Client: The target is the addiction module antitoxin RelB from the Patescibacteria group: MEIFLSLGADRQLKKLPAVMYKLILTEIQKLEYSPYPLGAKKLESREGWRIRAGDYRILYTIDKNKKEVTILSVKHRKDAYRYQ

The starting design is a 70-residue minibinder: MRVLSDEEVDARIIRIFRALIRRLRRRSRPGRAPSKESLNFFIDYYRDEGNEEMYRFLRELFRDVLREGQ

Backbone model:
Amino acid sequence: MEIFLSLGADRQLKKLPAVMYKLILTEIQKLEYSPYPLGAKKLESREGWRIRAGDYRILYTIDKNKKEVTILSVKHRKDAYRYQ
Amino acid sequence: MRVLSDEEVDARIIRIFRALIRRLRRRSRPGRAPSKESLNFFIDYYRDEGNEEMYRFLRELFRDVLREGQ
């Protein structure tokens, strides 16, 4: 799987404290080898996926035919009320 | 990791949801729809980004799906 970032996700990652950046980047990089990690929540639409990383939520999509994962957003749970 | 333009992200979302609609229209599995909460994640995403074209696209696409799934 190849990992891509939206512009918004890229900016959100760059705003993280260094410790959280490293943890979240590690979780994102795991999607390259396994787009369905343990603890990933499949959104009911089956087109969207959410990972919980501490107090952060990562929204992403998977295209299995093209082997692509797109990270749409990275938000603290207080800012991600629509993803709860 | 590559950073995509908004246009590249939009093209992927269109491709994914058009494939969803094709699956929902098959005779073997007609009428199954995703949840309103899940669909709203993507509608809210584009509303927050200010992308009126994608916002309307998803709302129109989901209108048909929501009607089938109640």

Where does it sit?

Consultant: Its opening strand pairs with the target strand around F4 and L5. Its first helix reaches target L72 and the acidic D63 and E68, while its second lies against target G48, T61, L72 and R82. All structures and binding effects here are computed, not measured, and may be mistaken.

Client: Trial 1 makes M1L and Y45F in the binder. What happens?

Consultant: M1 touches target I3, L5 and L25, and Y45, in the second helix, rests on target L72. The pair is predicted to be tolerated, with no real gain, so the starting design remains the current lead. The leucine loses target L25, while the phenylalanine adds target L59 and S73. These shifts may offset each other.

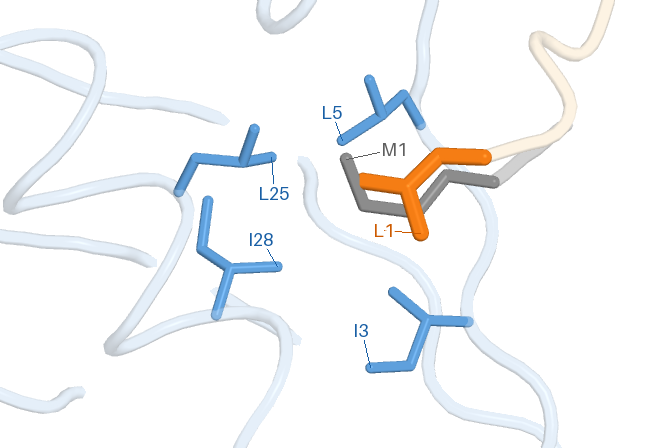
M1L is shown with the old side chain in gray, the new one in orange, and target I3, L5, L25 and I28 in blue. The close-ups each come from a single predicted structure, whose polar contacts are dashed; the text counts only contacts that most of the models share.

Client: What about L4H in trial 2?

Consultant: L4, in the binder's strand, lies against target F4 and shares a backbone hydrogen bond with target L5. The mutation is predicted to be damaging. No reliable bound arrangement emerges, so I can only suggest that polar histidine suits this hydrophobic spot poorly.

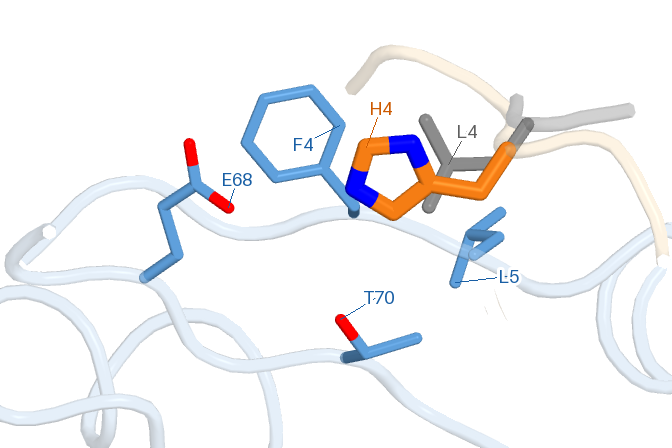
L4H is shown with target F4, L5, E68 and T70.

Client: And L4Y in trial 3?

Consultant: It replaces the same leucine beside target F4 and L5, and is predicted to be severely damaging. Again the binder cannot be placed with confidence. Both replacements carry flat rings with polar atoms, so leucine's shape may matter along with its greasiness.

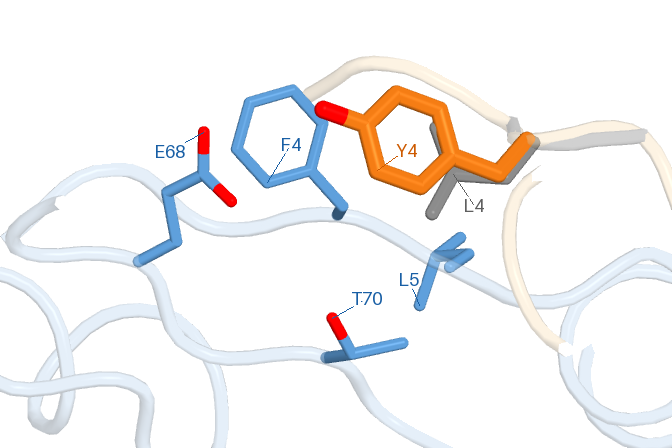
L4Y appears beside target F4, L5, E68 and T70.

Client: Trial 4 combines R2K and S35I. How does it fare?

Consultant: R2, in the strand, touches target F4 and pairs with the backbone of target L5. S35, in the second helix, grazes target E44. Together the mutations are predicted to be strongly advantageous, and both enter the current lead.

Lysine keeps the arginine's contacts, and isoleucine finds no lasting partner. Elsewhere, binder D44 and Y45 gain backbone hydrogen bonds to target Y83, and binder D48 meets target R82, though some packing on target L43 and L72 goes. A better fit against the target's tail may explain the gain, but neither mutation can be credited alone.

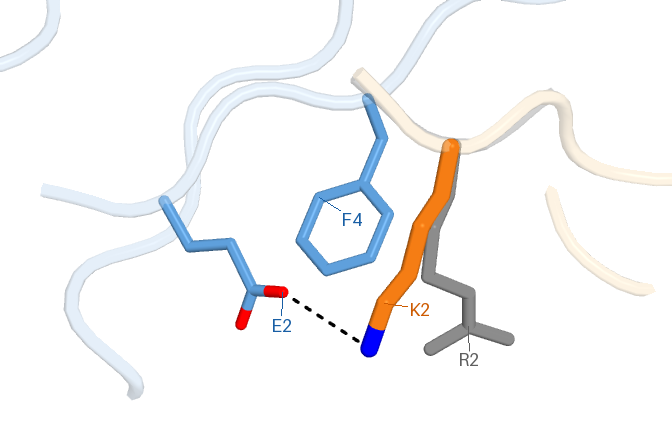
R2K is shown with target E2 and F4.

Client: What does I14A do in trial 5?

Consultant: I14 sits in the first helix without a stable target contact. Shortening it is predicted to be severely damaging. Alanine has no partner either, but binder Y45 leaves target L72 and the backbone bonds to target Y83 vanish. The isoleucine may support the binder's own fold.

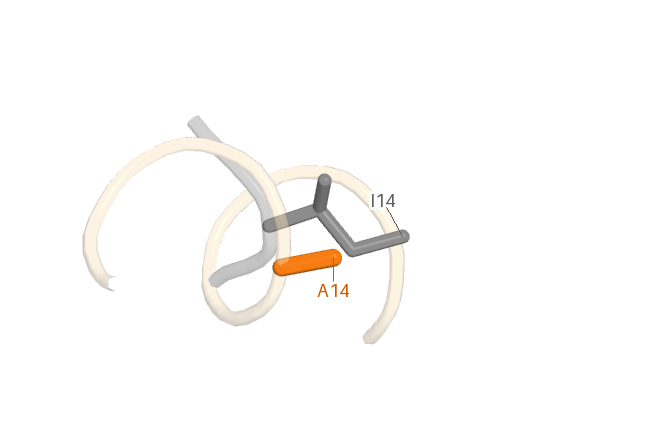
I14A is shown with no target residue near enough to draw.

Client: Trial 6 is D44N.

Consultant: D44, in the second helix, makes a backbone hydrogen bond to target Y83. The swap is predicted to be tolerated, leaving the current lead unchanged. Asparagine has no steady contact, and binder F41 and Y45 also let go of target Y83. However, binder R47 moves away from target R82, and less repulsion between these positive charges may compensate.

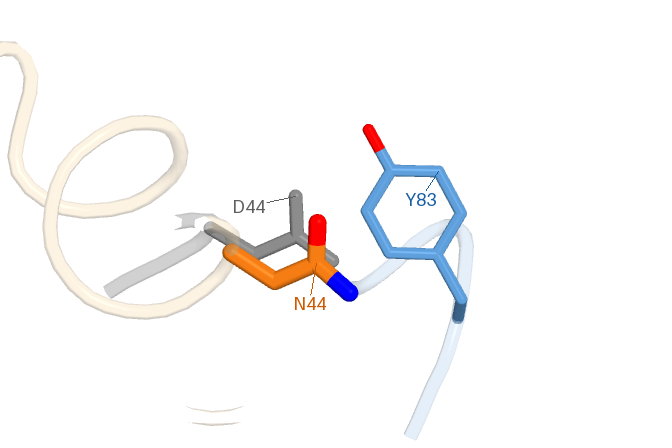
D44N appears with target Y83.

Client: And N40L together with D44N, in trial 7?

Consultant: N40, also in the second helix, has no regular target partner, while D44 has its bond to target Y83. This combination is predicted to be damaging. L40 stays off the target and N44 leans on target Y83, while binder Y45 loses its bond there and binder D48 stops packing against target R82. Since D44N alone is tolerated, suspicion falls on N40L or the pairing.

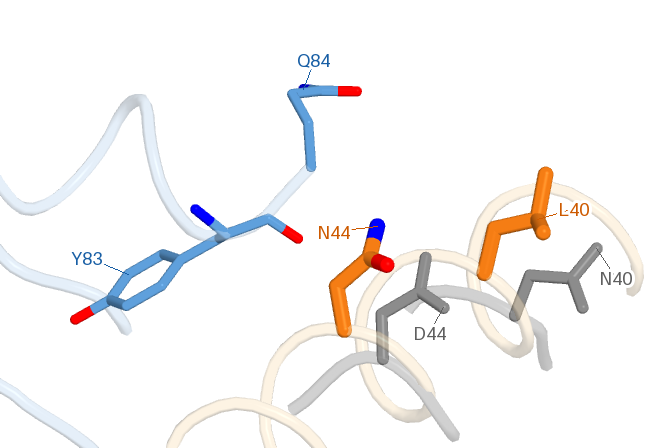
D44N and N40L are shown with target Y83 and Q84.

Client: Trial 8 makes L20R and D48L. What follows?

Consultant: L20, in the first helix, touches target E47. D48, in the second, forms a salt bridge with target R82 and a hydrogen bond to target Y83. The result is predicted to be severely damaging. Arginine gains a salt bridge with target E47, but the new leucine only brushes target Y81, and the backbone bonds to target Y83 disappear. Losing the aspartate's polar contacts is a plausible cause, although L20R could contribute.

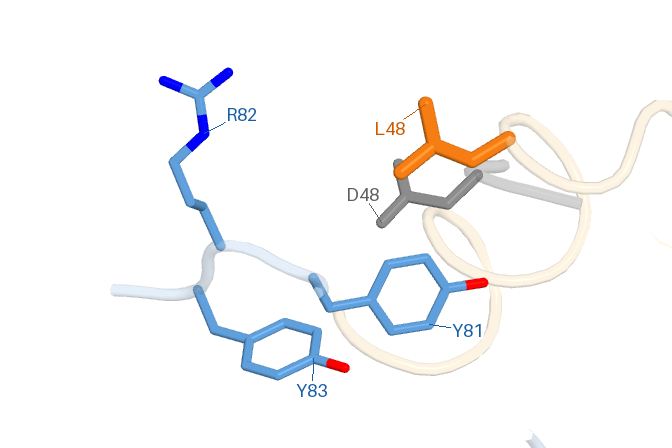
D48L is shown with target Y81, R82 and Y83.

Client: How about I13V in trial 9?

Consultant: I13, in the first helix, lightly touches target L72. Valine here is predicted to be severely damaging. It has no steady target contact, and binder D44 loses its bond to target Y83. So faint a contact hardly explains so large an effect, and the missing carbon may also matter for packing within the binder.

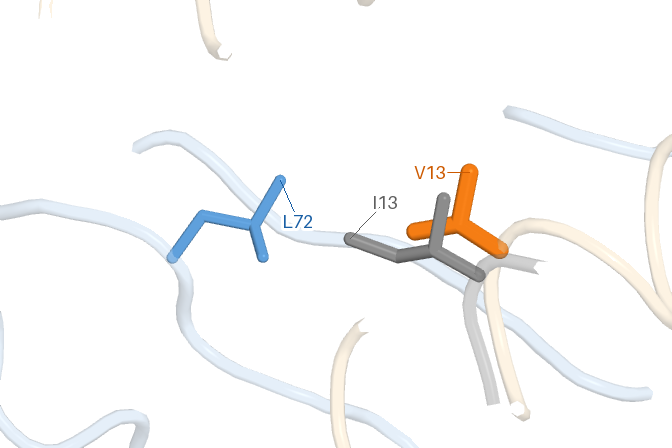
I13V appears with target L72.

Client: Trial 10 pairs M1V with R15Y.

Consultant: In the current lead, M1 touches target I3, L5 and I28. R15, in the first helix, forms salt bridges with target D63 and E68 and lies along target K66. The pair is predicted to be damaging. Valine loses target I28, tyrosine merely skims target D63, and contacts with target Y83 fall away. Lost charge pairing and shorter hydrophobic reach could each be responsible.

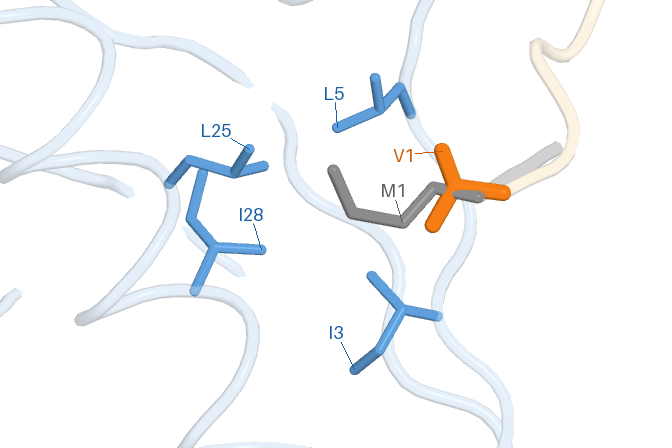
M1V is shown with target I3, L5, L25 and I28.

Client: What of P30A and N40L in trial 11?

Consultant: Both positions are in the second helix, and neither holds the target. The mutations are predicted to be tolerated, but are not carried forward. Neither new residue engages the target, and binder D44 loses its bond to target Y83. Any cost of N40L therefore seems to depend on its companion mutation.

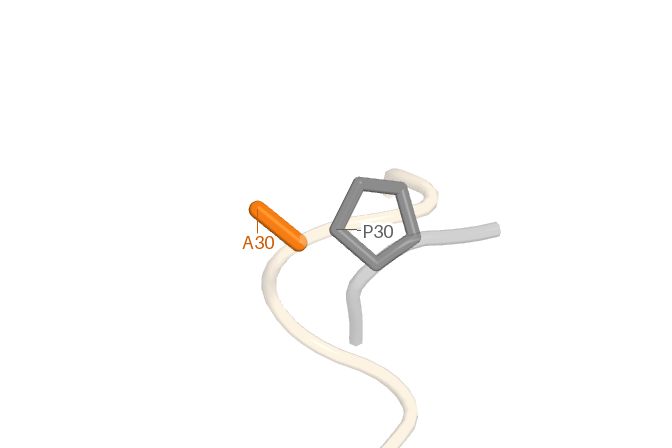
P30A is shown with no target residue close enough to include.

Client: Trial 12 reverses a charge with D64R.

Consultant: D64 lies in the third helix, with no consistent target contact. The reversal is predicted to be tolerated, and the current lead stays. Arginine makes no contact either, probably because this position lies outside the interface.

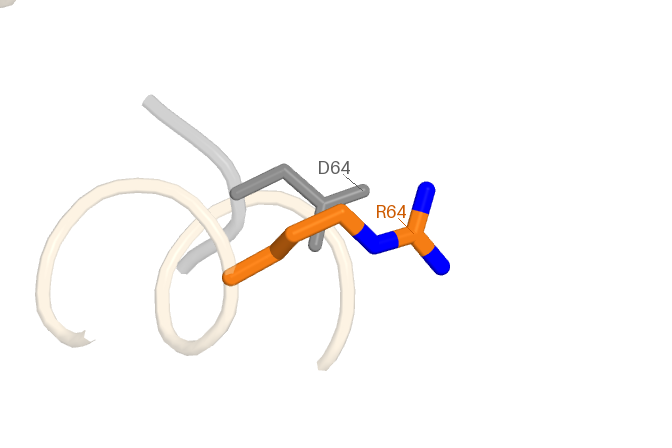
D64R appears with no target residue in drawing range.

Client: And D44M in trial 13?

Consultant: This replaces the aspartate that bonds to target Y83, and is predicted to be severely damaging. Methionine finds no stable partner, binder Y45 loses its bond to target Y83, and binder R15 leaves target K66. The tolerated asparagine also loses the Y83 bonds, so the likelier distinction is that this position prefers a small polar side chain.

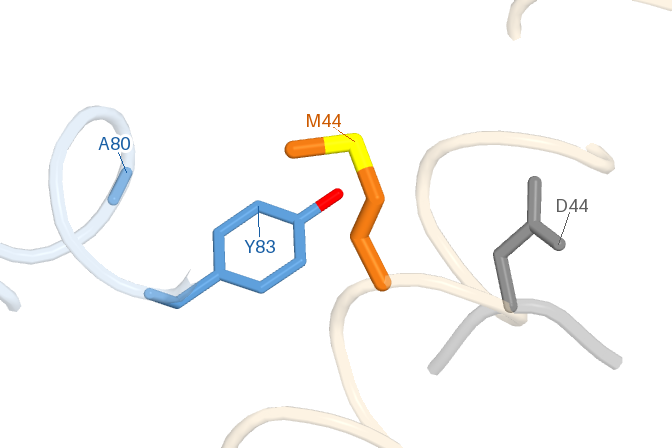
D44M is shown with target A80 and Y83.

Client: What does V9T do in trial 14?

Consultant: V9, in the first helix, sits against target S6. The mutation is predicted to be advantageous and joins the current lead. Threonine keeps that contact, and binder S38 gains a hydrogen bond to the backbone of target E47. The backbone bonds to target Y83 go, so they appear dispensable. A hydroxyl on a valine-sized residue may suit the neighboring serine, though no hydrogen bond between them is seen.

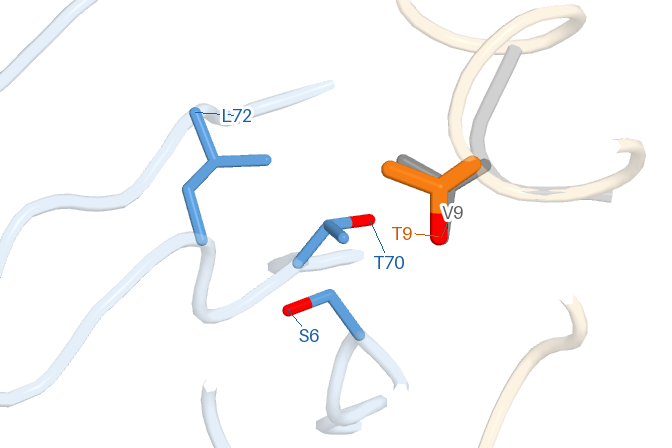
V9T appears with target S6, T70 and L72.

Client: Trial 15 makes I14A on this current lead.

Consultant: I14 still has no steady hold on the target. Once more, alanine is predicted to be severely damaging. It makes no contact itself, while binder F41 loses target G48. Different contacts suffer this time, which fits an indirect role in supporting the helices.

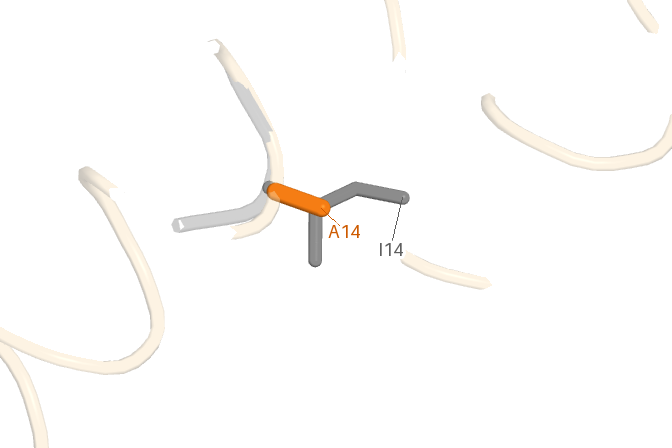
I14A is shown without target residues, as none is close enough.

Client: And I14A with G69V, in trial 16?

Consultant: Neither I14 nor G69, in the third helix, engages the target. Together the mutations are predicted to be damaging, though less so than I14A alone. Both new residues stay off the target. Binder I13 and L20 lose target L72 and E47 respectively, while binder F42 gains target L72 and binder E49 bonds to target Q12. G69V may soften the loss, but how is unclear.

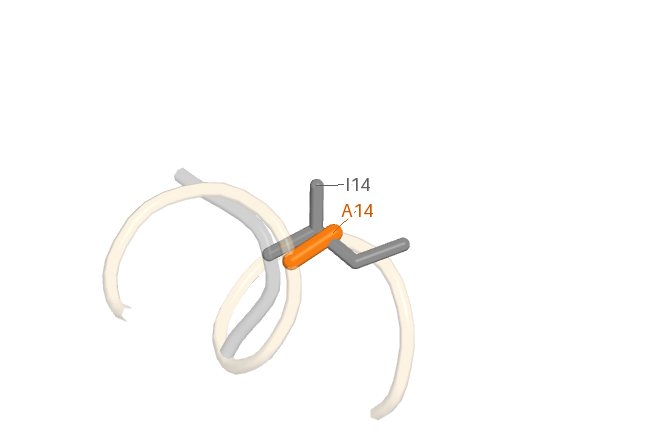
I14A appears with no target residue near enough to draw.

Client: Trial 17 makes P34S and F41Q. What happens?

Consultant: Both are in the second helix. P34 grazes target S45, while F41 nestles among target G48, W49, R50, L59 and L72. The pair is predicted to be damaging. Serine touches target E44, but glutamine keeps only target L59. Binder S38 and F42 lose target E47, and binder L4 loses a backbone bond with target L7. Removing the aromatic ring is the likely cause, though it is not tested alone.

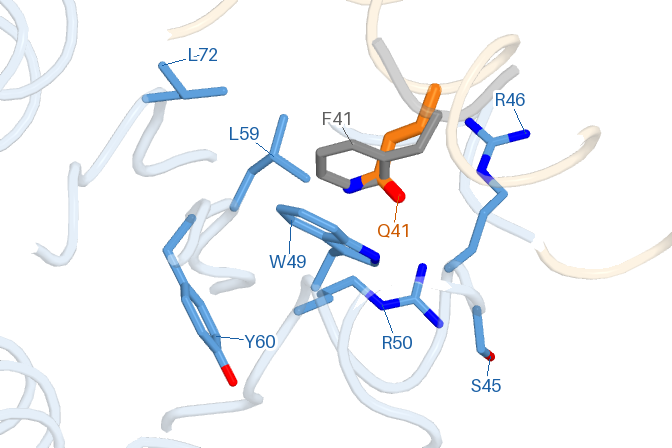
F41Q is shown with target residues including W49, R50, L59 and L72.

Client: Which design is best overall?

Consultant: The one carrying R2K, V9T and S35I, which has a confidently modelled interface and is predicted to be far better than the start: MKVLSDEETDARIIRIFRALIRRLRRRSRPGRAPIKESLNFFIDYYRDEGNEEMYRFLRELFRDVLREGQ

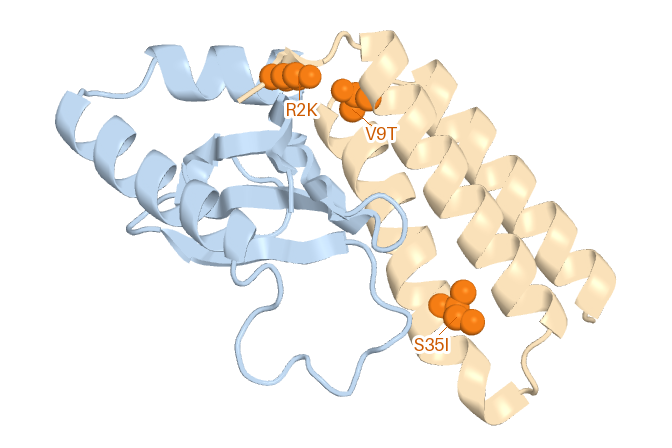
The whole final complex shows the target in pale blue and the binder in pale orange, with side chains that differ from the start as orange spheres.

Client: So what does this target want from a binder?

Consultant: The predictions favor a strand that pairs with the backbone of target L5 and L7, with leucine at binder position 4 against target F4. They favor K2 and I35 as a pair, and threonine at position 9 beside target S6.

In the binder's helices, they favor isoleucine at 13, near target L72, and at 14, probably for internal support, plus a small polar residue at 44. Paired mutations suggest, less firmly, keeping a positive residue at 15 for target D63 and E68, an aromatic one at 41 for the patch around target W49 and L59, and aspartate at 48.

They argue against histidine or tyrosine at 4, shorter side chains at 13 or 14, and methionine at 44. A position without target contacts is not automatically free to change: binder D64 accepts a charge reversal, while I14 does not accept alanine.